Antibody Fv variants against bacterial holo-[acyl-carrier-protein] synthase

The target was bacterial holo-[acyl-carrier-protein] synthase: MILGIGIDLVELNRIKELINERFINRILSLEEQLIYKGITNDKVKLSFVGGRFAAKEAIFKAISKGDGSANYTDFSILNDENGKPYVSSKYIENKTIHITITHTDAYAMSYCVIEQN

The starting Fv, with VH and VL each numbered sequentially, was: VH: QVQLVQSGAEVKKPGASVKVSCKASGYTRGVKLMHWVRQAPGQGLEWMGRIIYNYNLIKYAPRLQDRVTMTRDTSTSTVYMELSSLRSEDTAVYYCARQNVPEPNPELNGAYWGQGTTVTVSS VL: DVVMTQSPLSLPVTLGQPASISCKSSQSLDDENGLTLLNWFQQRPGQSPRRLIYKASNRDSGVPDRFSGSGSGTDFTLKISRVEAEDVGVYYCMQDLEIPPTFGQGTRLEIK

Folding the sequences together gives this model.
Amino acid sequence: MILGIGIDLVELNRIKELINERFINRILSLEEQLIYKGITNDKVKLSFVGGRFAAKEAIFKAISKGDGSANYTDFSILNDENGKPYVSSKYIENKTIHITITHTDAYAMSYCVIEQN
Amino acid sequence: QVQLVQSGAEVKKPGASVKVSCKASGYTRGVKLMHWVRQAPGQGLEWMGRIIYNYNLIKYAPRLQDRVTMTRDTSTSTVYMELSSLRSEDTAVYYCARQNVPEPNPELNGAYWGQGTTVTVSS
Amino acid sequence: DVVMTQSPLSLPVTLGQPASISCKSSQSLDDENGLTLLNWFQQRPGQSPRRLIYKASNRDSGVPDRFSGSGSGTDFTLKISRVEAEDVGVYYCMQDLEIPPTFGQGTRLEIK
């Protein structure tokens, strides 16, 4: 059973202006920050942050019960060995969050479907 | 349980190269942070480098970066460390280690070490 | 590189008695998130190293509660409340804040 869907589109130039230590600490989980700090190419860094921001916005739009206790950092958007994105979080008991991310040079977009197990 | 199994002992001459493998078994989620650490006979531990496995993001110790190469093979869940231009000082036990970055799920946190690979460099 | 200095380098202890190992770093190990990136490892004779403590004070899974870590900034301590025969080995602190991660020179714990 689908419990919710969400989509978000972000402009990467706006994300570029927002990136600083405080923004990264508020948006990226510690796992995501480890990956981010390992990226050396500036374009890849930007699309990484922009994509994760869009994904977390999409997740929060898809959550049907928003009590405000979860933060962006409570969701880790990681990749398996084949590069497929997945979500890790303690806030997904008995649920599966399906996530996809795409980007151009100018935009990042993410689509989320939350389904009950 | 995650297990790390390393390739067998090697004897090399100065100037040669050695390539040590580390195969992971057992599945875990999270960021797979794989390290190489060596220990010369009777000495302490020296970090050589690490790979963020799923992202192929690699960092080397600055002292070794000209001689060490790490690679991965995702089809076999294996990380390789190759050390070139070997010297007698490179005689050591070489360990791979896997560390998951902490997650909300404590079952995914942990550190695991391979059994070690003895590399002897002698003329 | 961050220099990690352990003391003592040799620690003979009577079975059942407490033991304490000191580690000092050449710079603070506190990160911007308020975490202290100091680890403790144990290496028993003939074995691979094993992590005991991460982030200065957190015991790894399966580590006996007789082991405890404390400290922040530049000064850290590993304590063993009651030394057992199986605790024989070399103990290393390691900083994980700066690349390259660096180890102390080790403390050899022996039973008197």
């Amino acid at each position: 059973m689908i419990l919710g869907i969400g989509i978000d589109l972000v402009e990467l130039n706006r994300i570029k202006e927002l990136i600083n230590e405080r923004f990264i600490n508020r948006i990226l989980s510690l796992e995501e920050q480890l990956i981010y700090k390992g990226i050396t190419n500036d374009k890849v860094k930007l699309s990484f942050v922009g994509g994760r921001f869009a994904a977390k916005e999409a997740i929060f739009k898809a959550i049907s019960k928003g009590d405000g206790s979860a933060n962006y950092t409570d969701f880790s958007i990681l990749n398996d060995e084949n590069g497929k994105p997945y979500v890790s979080s303690k806030y997904i008991e008995n649920k599966t969050i399906h996530i996809t991310i795409t980007h151009t040079d100018a935009y990042a977009m993410s689509y989320c479907v939350i389904e009950q197990n | 349980q995650v297990q790390l199994v390393q390739s067998g002992a090697e004897v090399k001459k100065p100037g040669a190269s050695v390539k040590v493998s580390c195969k992971a078994s057992g599945y875990t989620r999270g960021v797979k942070l794989m390290h190489w650490v060596r220990q010369a006979p009777g000495q302490g531990l020296e970090w050589m480098g690490r790979i963020i496995y799923n992202y192929n993001l690699i960092k080397y110790a600055p002292r070794l970066q000209d001689r060490v190469t790490m690679t991965r093979d995702t089809s076999t869940s294996t990380v390789y460390m190759e050390l070139s231009s070997l010297r007698s000082e490179d005689t050591a036990v070489y360990y791979c280690a896997r560390q998951n970055v902490p997650e909300p799920n404590p079952e995914l946190n942990g550190a695991y070490w391979g059994q070690g690979t003895t590399v002897t460099v002698s003329s | 590189d961050v220099v990690m200095t352990q003391s003592p380098l040799s620690l003979p202890v009577t079975l059942g008695q407490p033991a304490s190992i000191s580690c000092k770093s050449s710079q603070s190990l506190d990160d911007e998130n308020g975490l202290t990136l100091l680890n403790w490892f144990q290496q028993r004779p003939g074995q691979s190293p094993r992590r005991l403590i991460y982030k200065a004070s957190n015991r790894d899974s399966g580590v006996p509660d007789r082991f405890s870590g404390s400290g922040s900034g530049t000064d850290f301590t590993l304590k063993i409340s009651r030394v057992e025969a199986e605790d024989v080995g070399v103990y290393y602190c390691m900083q994980d804040l700066e690349i390259p991660p660096t180890f102390g020179q080790g403390t050899r714990l022996e039973i008197k």

All structures here, and all verdicts on whether an edit strengthened, weakened or preserved binding, were computed rather than measured.

The first design was VH G30K+N54L+Y55H. In CDR-H1, the backbone of G30 had hydrogen-bonded to target Y86. In CDR-H2, N54 and Y55 had both bonded to the backbone of target N79, and Y55 also to its side chain. The variant's predicted affinity decreased sharply, and no reliable pose emerged. Disrupted bonding to N79 was a plausible cause, though the three edits could not be separated.

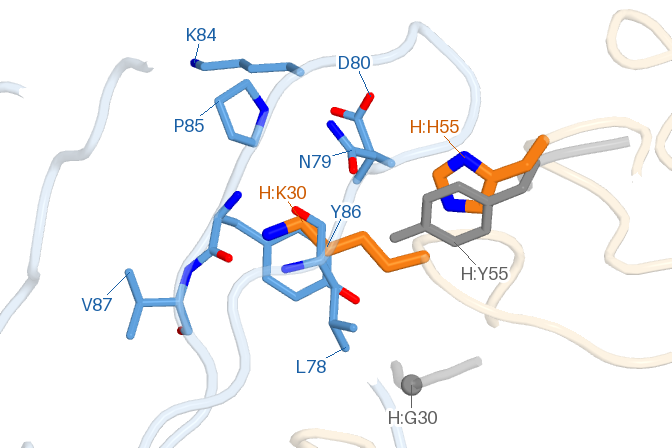
VH Y55H and G30K overlaid on the earlier pose, with old side chains gray, new ones orange and target residues, including N79 and Y86, blue. In every panel, a dashed line is a polar contact in that particular model; only those that persist from model to model count as bonds in the text.

VH Y55N changed only the tyrosine, which had rested against target I35 as well as bonding to N79. With Y55N applied, modelled binding was greatly reduced, and the Fv could not be placed with confidence. Asparagine can form hydrogen bonds, but it was probably too short to reach the same partners or cover I35.

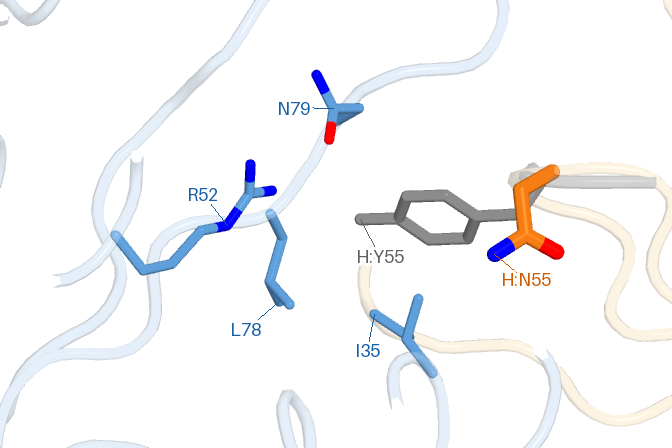
VH Y55N overlaid on the earlier pose, near target I35, L78 and N79.

VH P104H replaced a CDR-H3 proline that had made no consistent contact with the target. Binding after P104H was predicted to be stronger, and this became the working design. The histidine lay against target D74, S88 and S89 and hydrogen-bonded to S76. A ring that can both pack and hydrogen-bond apparently suited this polar patch, to which proline's side chain could offer no bond.

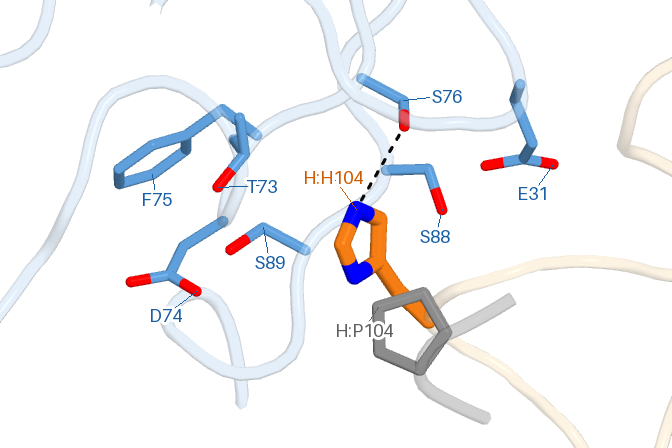
VH P104H among target D74, S76, S88 and S89.

Next came VH R29E+E103K, two charge reversals. R29, in CDR-H1, had leaned on target Y86. In the working design, E103 of CDR-H3 hydrogen-bonded to target S29 and the backbone of L30 and E31, despite sharing E31's negative charge. Introduced together, the edits produced a large loss in computed binding. VH E29 only grazed Y86, and K103 touched target E31 without any of the hydrogen bonds. Those bonds may have been worth more than a favorable charge pairing, although R29E could also have contributed.

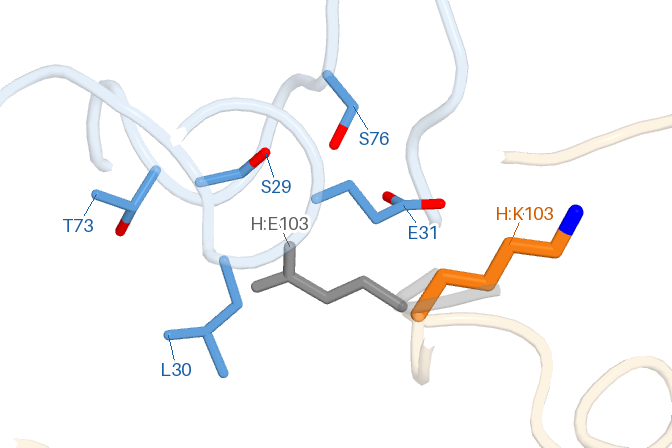
VH E103K beside target S29, L30 and E31.

VH E103H altered that glutamate alone, at its site against target S29, L30 and E31. Following E103H, predicted binding was reduced. The histidine merely brushed target E31 and S88. VH H104 lost its packing against S88, and VH I52 replaced VH V31 against target I35. Backbone NH groups at the start of a helix are good partners for a carboxylate, so glutamate probably capped the target helix here in a way histidine could not.

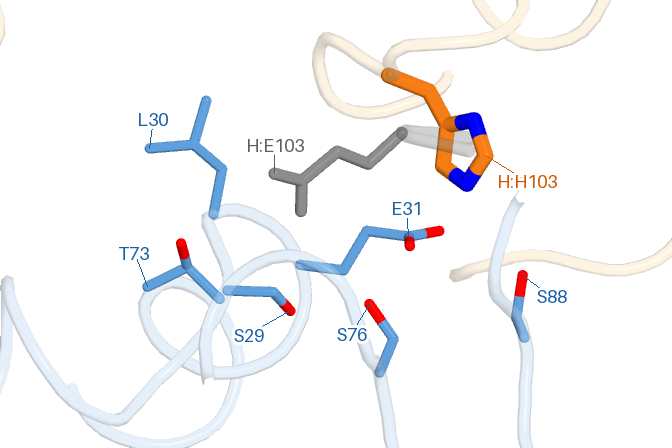
VH E103H with target S29, L30, E31 and S88.

In VH Y53H+L57H+E103N, the same glutamate changed along with two CDR-H2 residues: Y53, which had touched target E81, and L57, which had touched G38. When these edits entered the working design, modelled binding declined steeply. H57 reached target I35 and G38, but H53 held no lasting contact and N103 scarcely met the target. The salt bridge from VH K32 to target E81 also went, as did the packing of VH N54 against D80 and VH H104 against S88. The damage seemed to be spread over several loops.

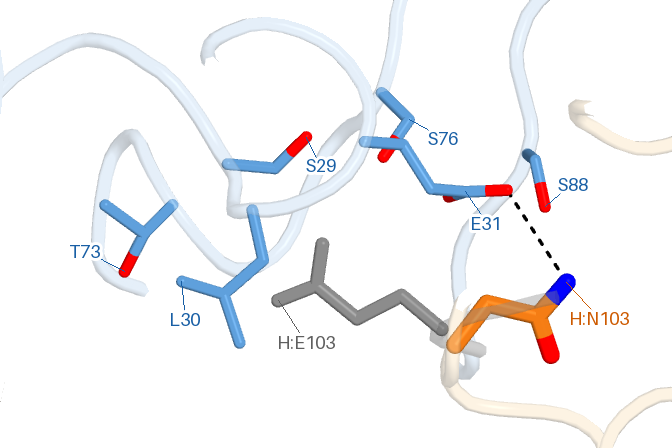
VH E103N near target S29, L30, E31 and S88.

VH Y53R+E103V put a positive charge where tyrosine had met target E81, and a small hydrophobic side chain where glutamate had bonded to the helix. The variant's expected affinity decreased greatly, and its pose was uncertain. Valine's side chain cannot hydrogen-bond, and any attraction between the arginine and E81 was apparently no compensation.

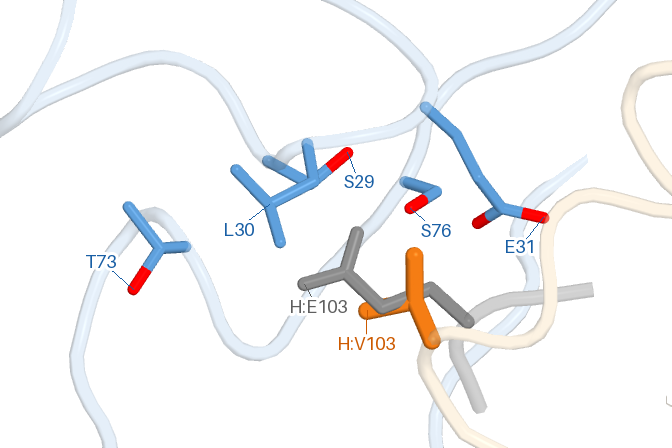
VH E103V beside target S29, L30 and E31.

VH P102S + VL E32Q involved both chains. P102, in CDR-H3, had only skimmed target E31. E32, in CDR-L1, had formed a salt bridge with target K37 while sitting close to the negative E21. Binding after these edits was predicted to be much stronger, and both joined P104H in the working design. S102 touched E31 as lightly as proline had, while Q32 gave up the salt bridge and settled against E21. Relief of charge repulsion was a reasonable explanation, but serine may also have eased the shape of CDR-H3, and neither edit was tried alone.

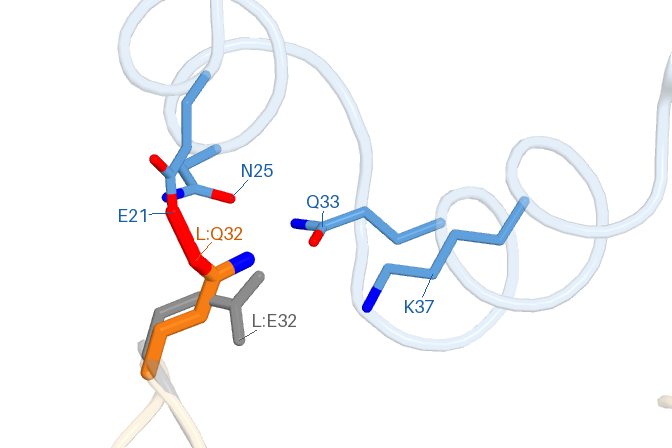
VL E32Q with target E21, N25, Q33 and K37.

VH Y55F removed just the hydroxyl from the tyrosine that lay against target I35 and bonded to N79. With Y55F applied, computed binding was heavily reduced. The ring still met I35 and N79, but the hydrogen bonds vanished, and neighboring VH N54 lost contact with target E81. Because the ring's packing survived, this was the clearest sign that the hydroxyl itself mattered.

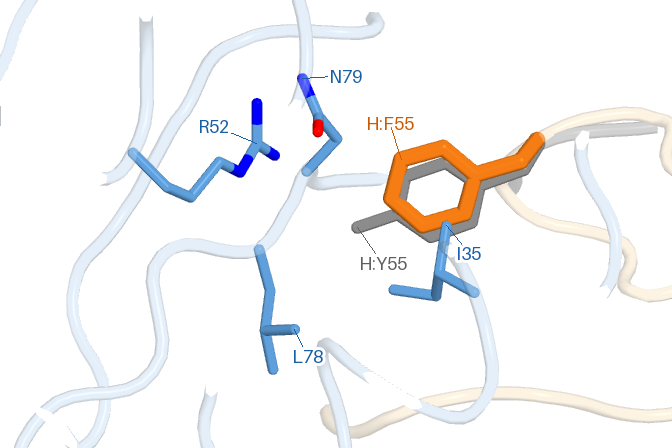
VH Y55F beside target I35, L78 and N79.

The next design was VH Y27F+L33V+E103H. In CDR-H1, Y27 had lightly touched target E81 and L33 had rested on L34, while E103 had held its bonds at the helix start. In the working design, these edits produced a large predicted loss of binding. F27 had no stable contact, and the shorter V33 hardly reached L34. H103 lay against target L30 and E31, keeping only the bond from its own backbone to E31. E103H had already been unfavorable alone, and thinner hydrophobic packing may have added to the cost.

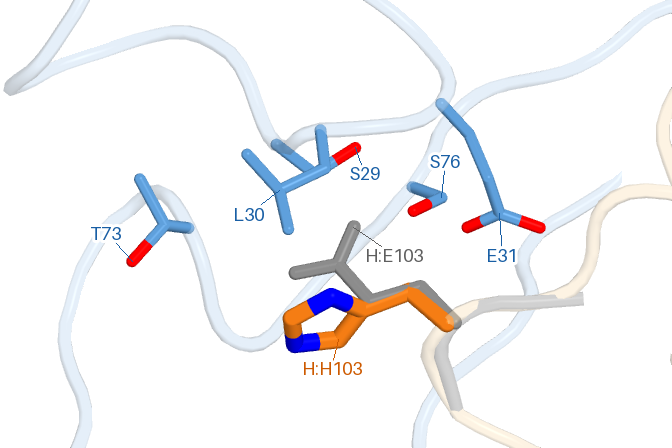
VH E103H near target S29, L30 and E31.

VH Y55R+E103L replaced both the tyrosine bonded to target N79 and the glutamate bonded to target S29, L30 and E31. Following these edits, modelled binding was severely reduced, with no dependable pose to inspect. Presumably the flexible arginine could not reproduce the geometry of a ring-mounted hydroxyl, and leucine offered nothing to the backbone NH groups.

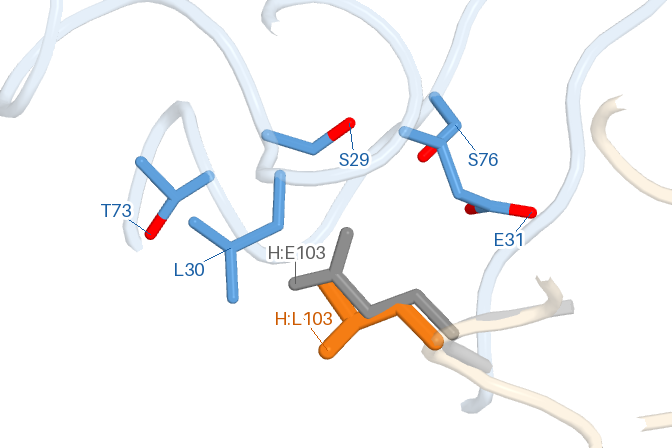
VH E103L with target S29, L30 and E31.

VH V101Y+H104N + VL Q32N came next. V101, in CDR-H3, had grazed target E31, H104 had occupied the patch around D74 and S76, and Q32 had touched E21. When the edits were introduced, predicted binding declined. Yet Y101 packed against target L30 and E31, N104 hydrogen-bonded to S88, and N32 bonded to E21. These gains were perhaps outweighed by the loss of histidine's contacts with D74 and S76, and of VH L57's contact with target I35. New hydrogen bonds need not make a better interface, since each must repay the cost of displacing water.

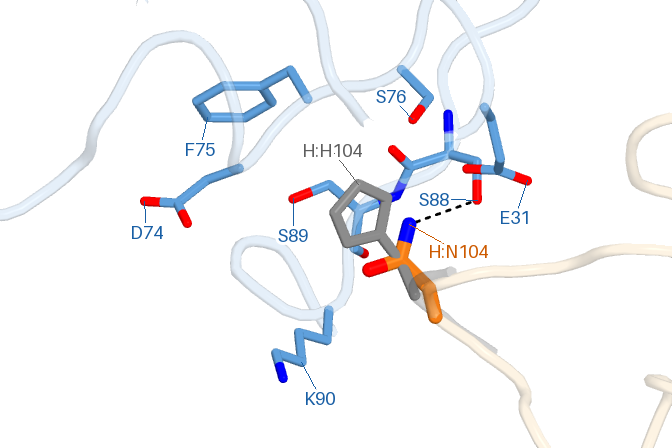
VH H104N among target D74, S76, S88 and S89.

VH R29V+Y55M put hydrophobic side chains in place of the arginine on target Y86 and the tyrosine on I35 and N79. The variant's computed affinity decreased substantially. V29 made only glancing contact with Y86, and M55 lay against target I35 and F48 with no bond to N79. VH I52 gained contact with I35, but VH V31 lost target L78, VH N54 lost E81, and VH E103 lost its bond to S29. Hydrophobic packing again seemed a poor substitute for the tyrosine's hydrogen bonds.

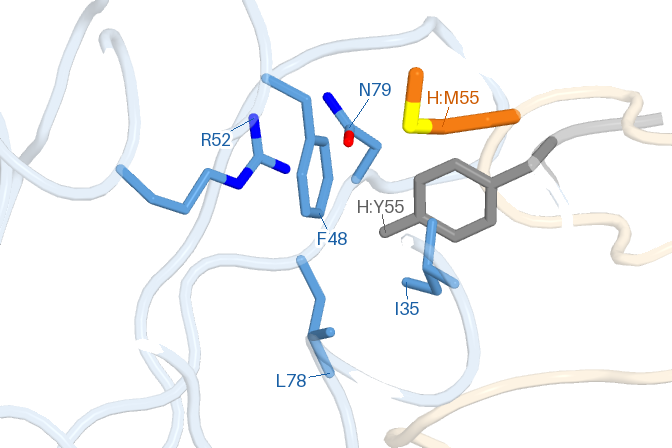
VH Y55M near target I35, F48 and N79.

VH E103Y placed an aromatic ring where the carboxylate had bonded to target S29 and the adjoining backbone. With E103Y applied, expected binding was reduced. The tyrosine packed against target L30 and E31 but made no hydrogen bonds, suggesting that filling the space and removing the like charge did not make up for them.

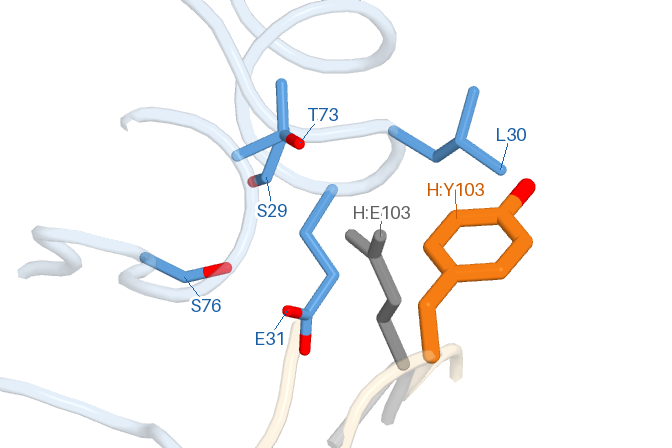
VH E103Y beside target S29, L30 and E31.

VH G30A+N105R + VL N33H touched three loops. In the working design, G30 had only brushed target Y86, N105 of CDR-H3 had hydrogen-bonded to S88, and N33 of CDR-L1 had rested on L30. Binding after these edits was predicted to be stronger, and all three were carried forward. A30 still brushed Y86, R105 scarcely reached S88, and H33 stayed on L30. VH R29 gained a backbone hydrogen bond to target Y86, while VL Q32 lost contact with E21. Alanine may have steadied CDR-H1, but these mixed changes did not clearly explain the gain.

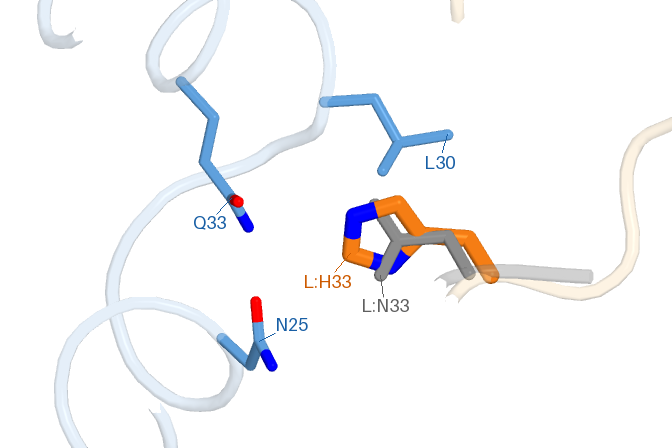
VL N33H with target N25, L30 and Q33.

In VH R29D+V31A+E103R, the edited residues were the arginine now bonded to target Y86, a CDR-H1 valine lying against target E31 and L78, and the glutamate at the helix start. Together the edits produced a major loss in modelled binding, and no trustworthy pose resulted. Alanine probably gave up packing, and arginine, a hydrogen-bond donor, was a poor match for backbone NH groups, though each edit's share was unknown.

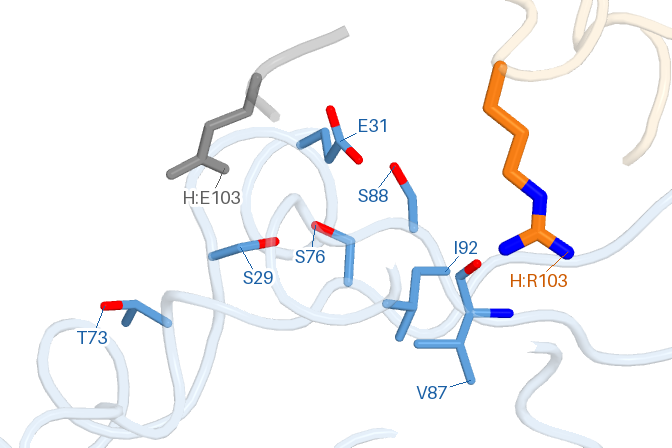
VH E103R overlaid on the earlier pose, near target S29, E31 and S88.

VH L57D+V101L changed the leucine that had covered target I35 and G38 and the valine that had grazed E31. Following these edits, predicted binding was greatly reduced, and the Fv's placement was unresolved. Setting a charged aspartate against a nonpolar helix surface was a likely cost, although the bulkier L101 could not be ruled out.

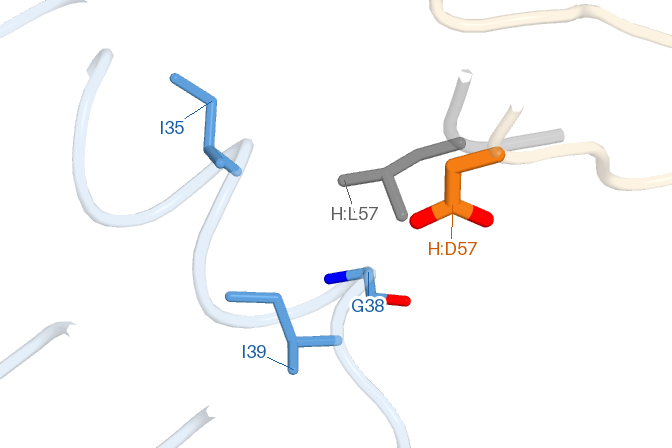
VH L57D overlaid on the earlier pose, near target I35, G38 and I39.

The best design overall carried VH G30A+P102S+P104H+N105R + VL E32Q+N33H. It had a confidently modelled interface and was predicted to bind far better than the start. Its sequence was: VH: QVQLVQSGAEVKKPGASVKVSCKASGYTRAVKLMHWVRQAPGQGLEWMGRIIYNYNLIKYAPRLQDRVTMTRDTSTSTVYMELSSLRSEDTAVYYCARQNVSEHRPELNGAYWGQGTTVTVSS VL: DVVMTQSPLSLPVTLGQPASISCKSSQSLDDQHGLTLLNWFQQRPGQSPRRLIYKASNRDSGVPDRFSGSGSGTDFTLKISRVEAEDVGVYYCMQDLEIPPTFGQGTRLEIK

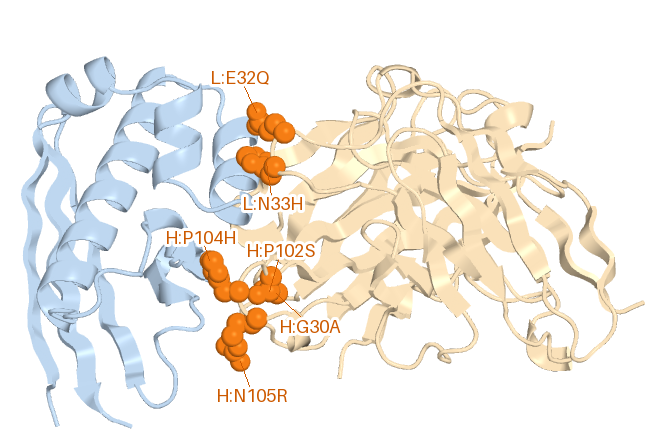
The whole final complex, with the target pale blue, the Fv pale orange and side chains that differ from the start as orange spheres.

Taken together, the predictions favored three hydrogen-bonding anchors on VH. Position 55 called for tyrosine, with its ring on target I35 and its hydroxyl at N79. Position 103 called for glutamate, bonded to target S29 and the backbone of L30 and E31 despite the nearby like charge. Position 104 did best with histidine, in the polar patch of target T73, D74, S76, S88 and S89.

Around these anchors, the favored design kept VH N54 bonded to target N79, VH R29 on Y86, and the hydrophobic VH V31, L33, I52 and L57 over target L78, L34, I35 and G38. It also had a neutral glutamine at VL 32 and a histidine at VL 33 against target L30, though these, like VH A30, S102 and R105, were supported only in combination. The predictions argued against replacing VH Y55, even with phenylalanine, or trading VH E103's hydrogen bonds for packing or a positive charge. More tentatively, they also argued against shrinking the hydrophobic side chains or putting a charge among them.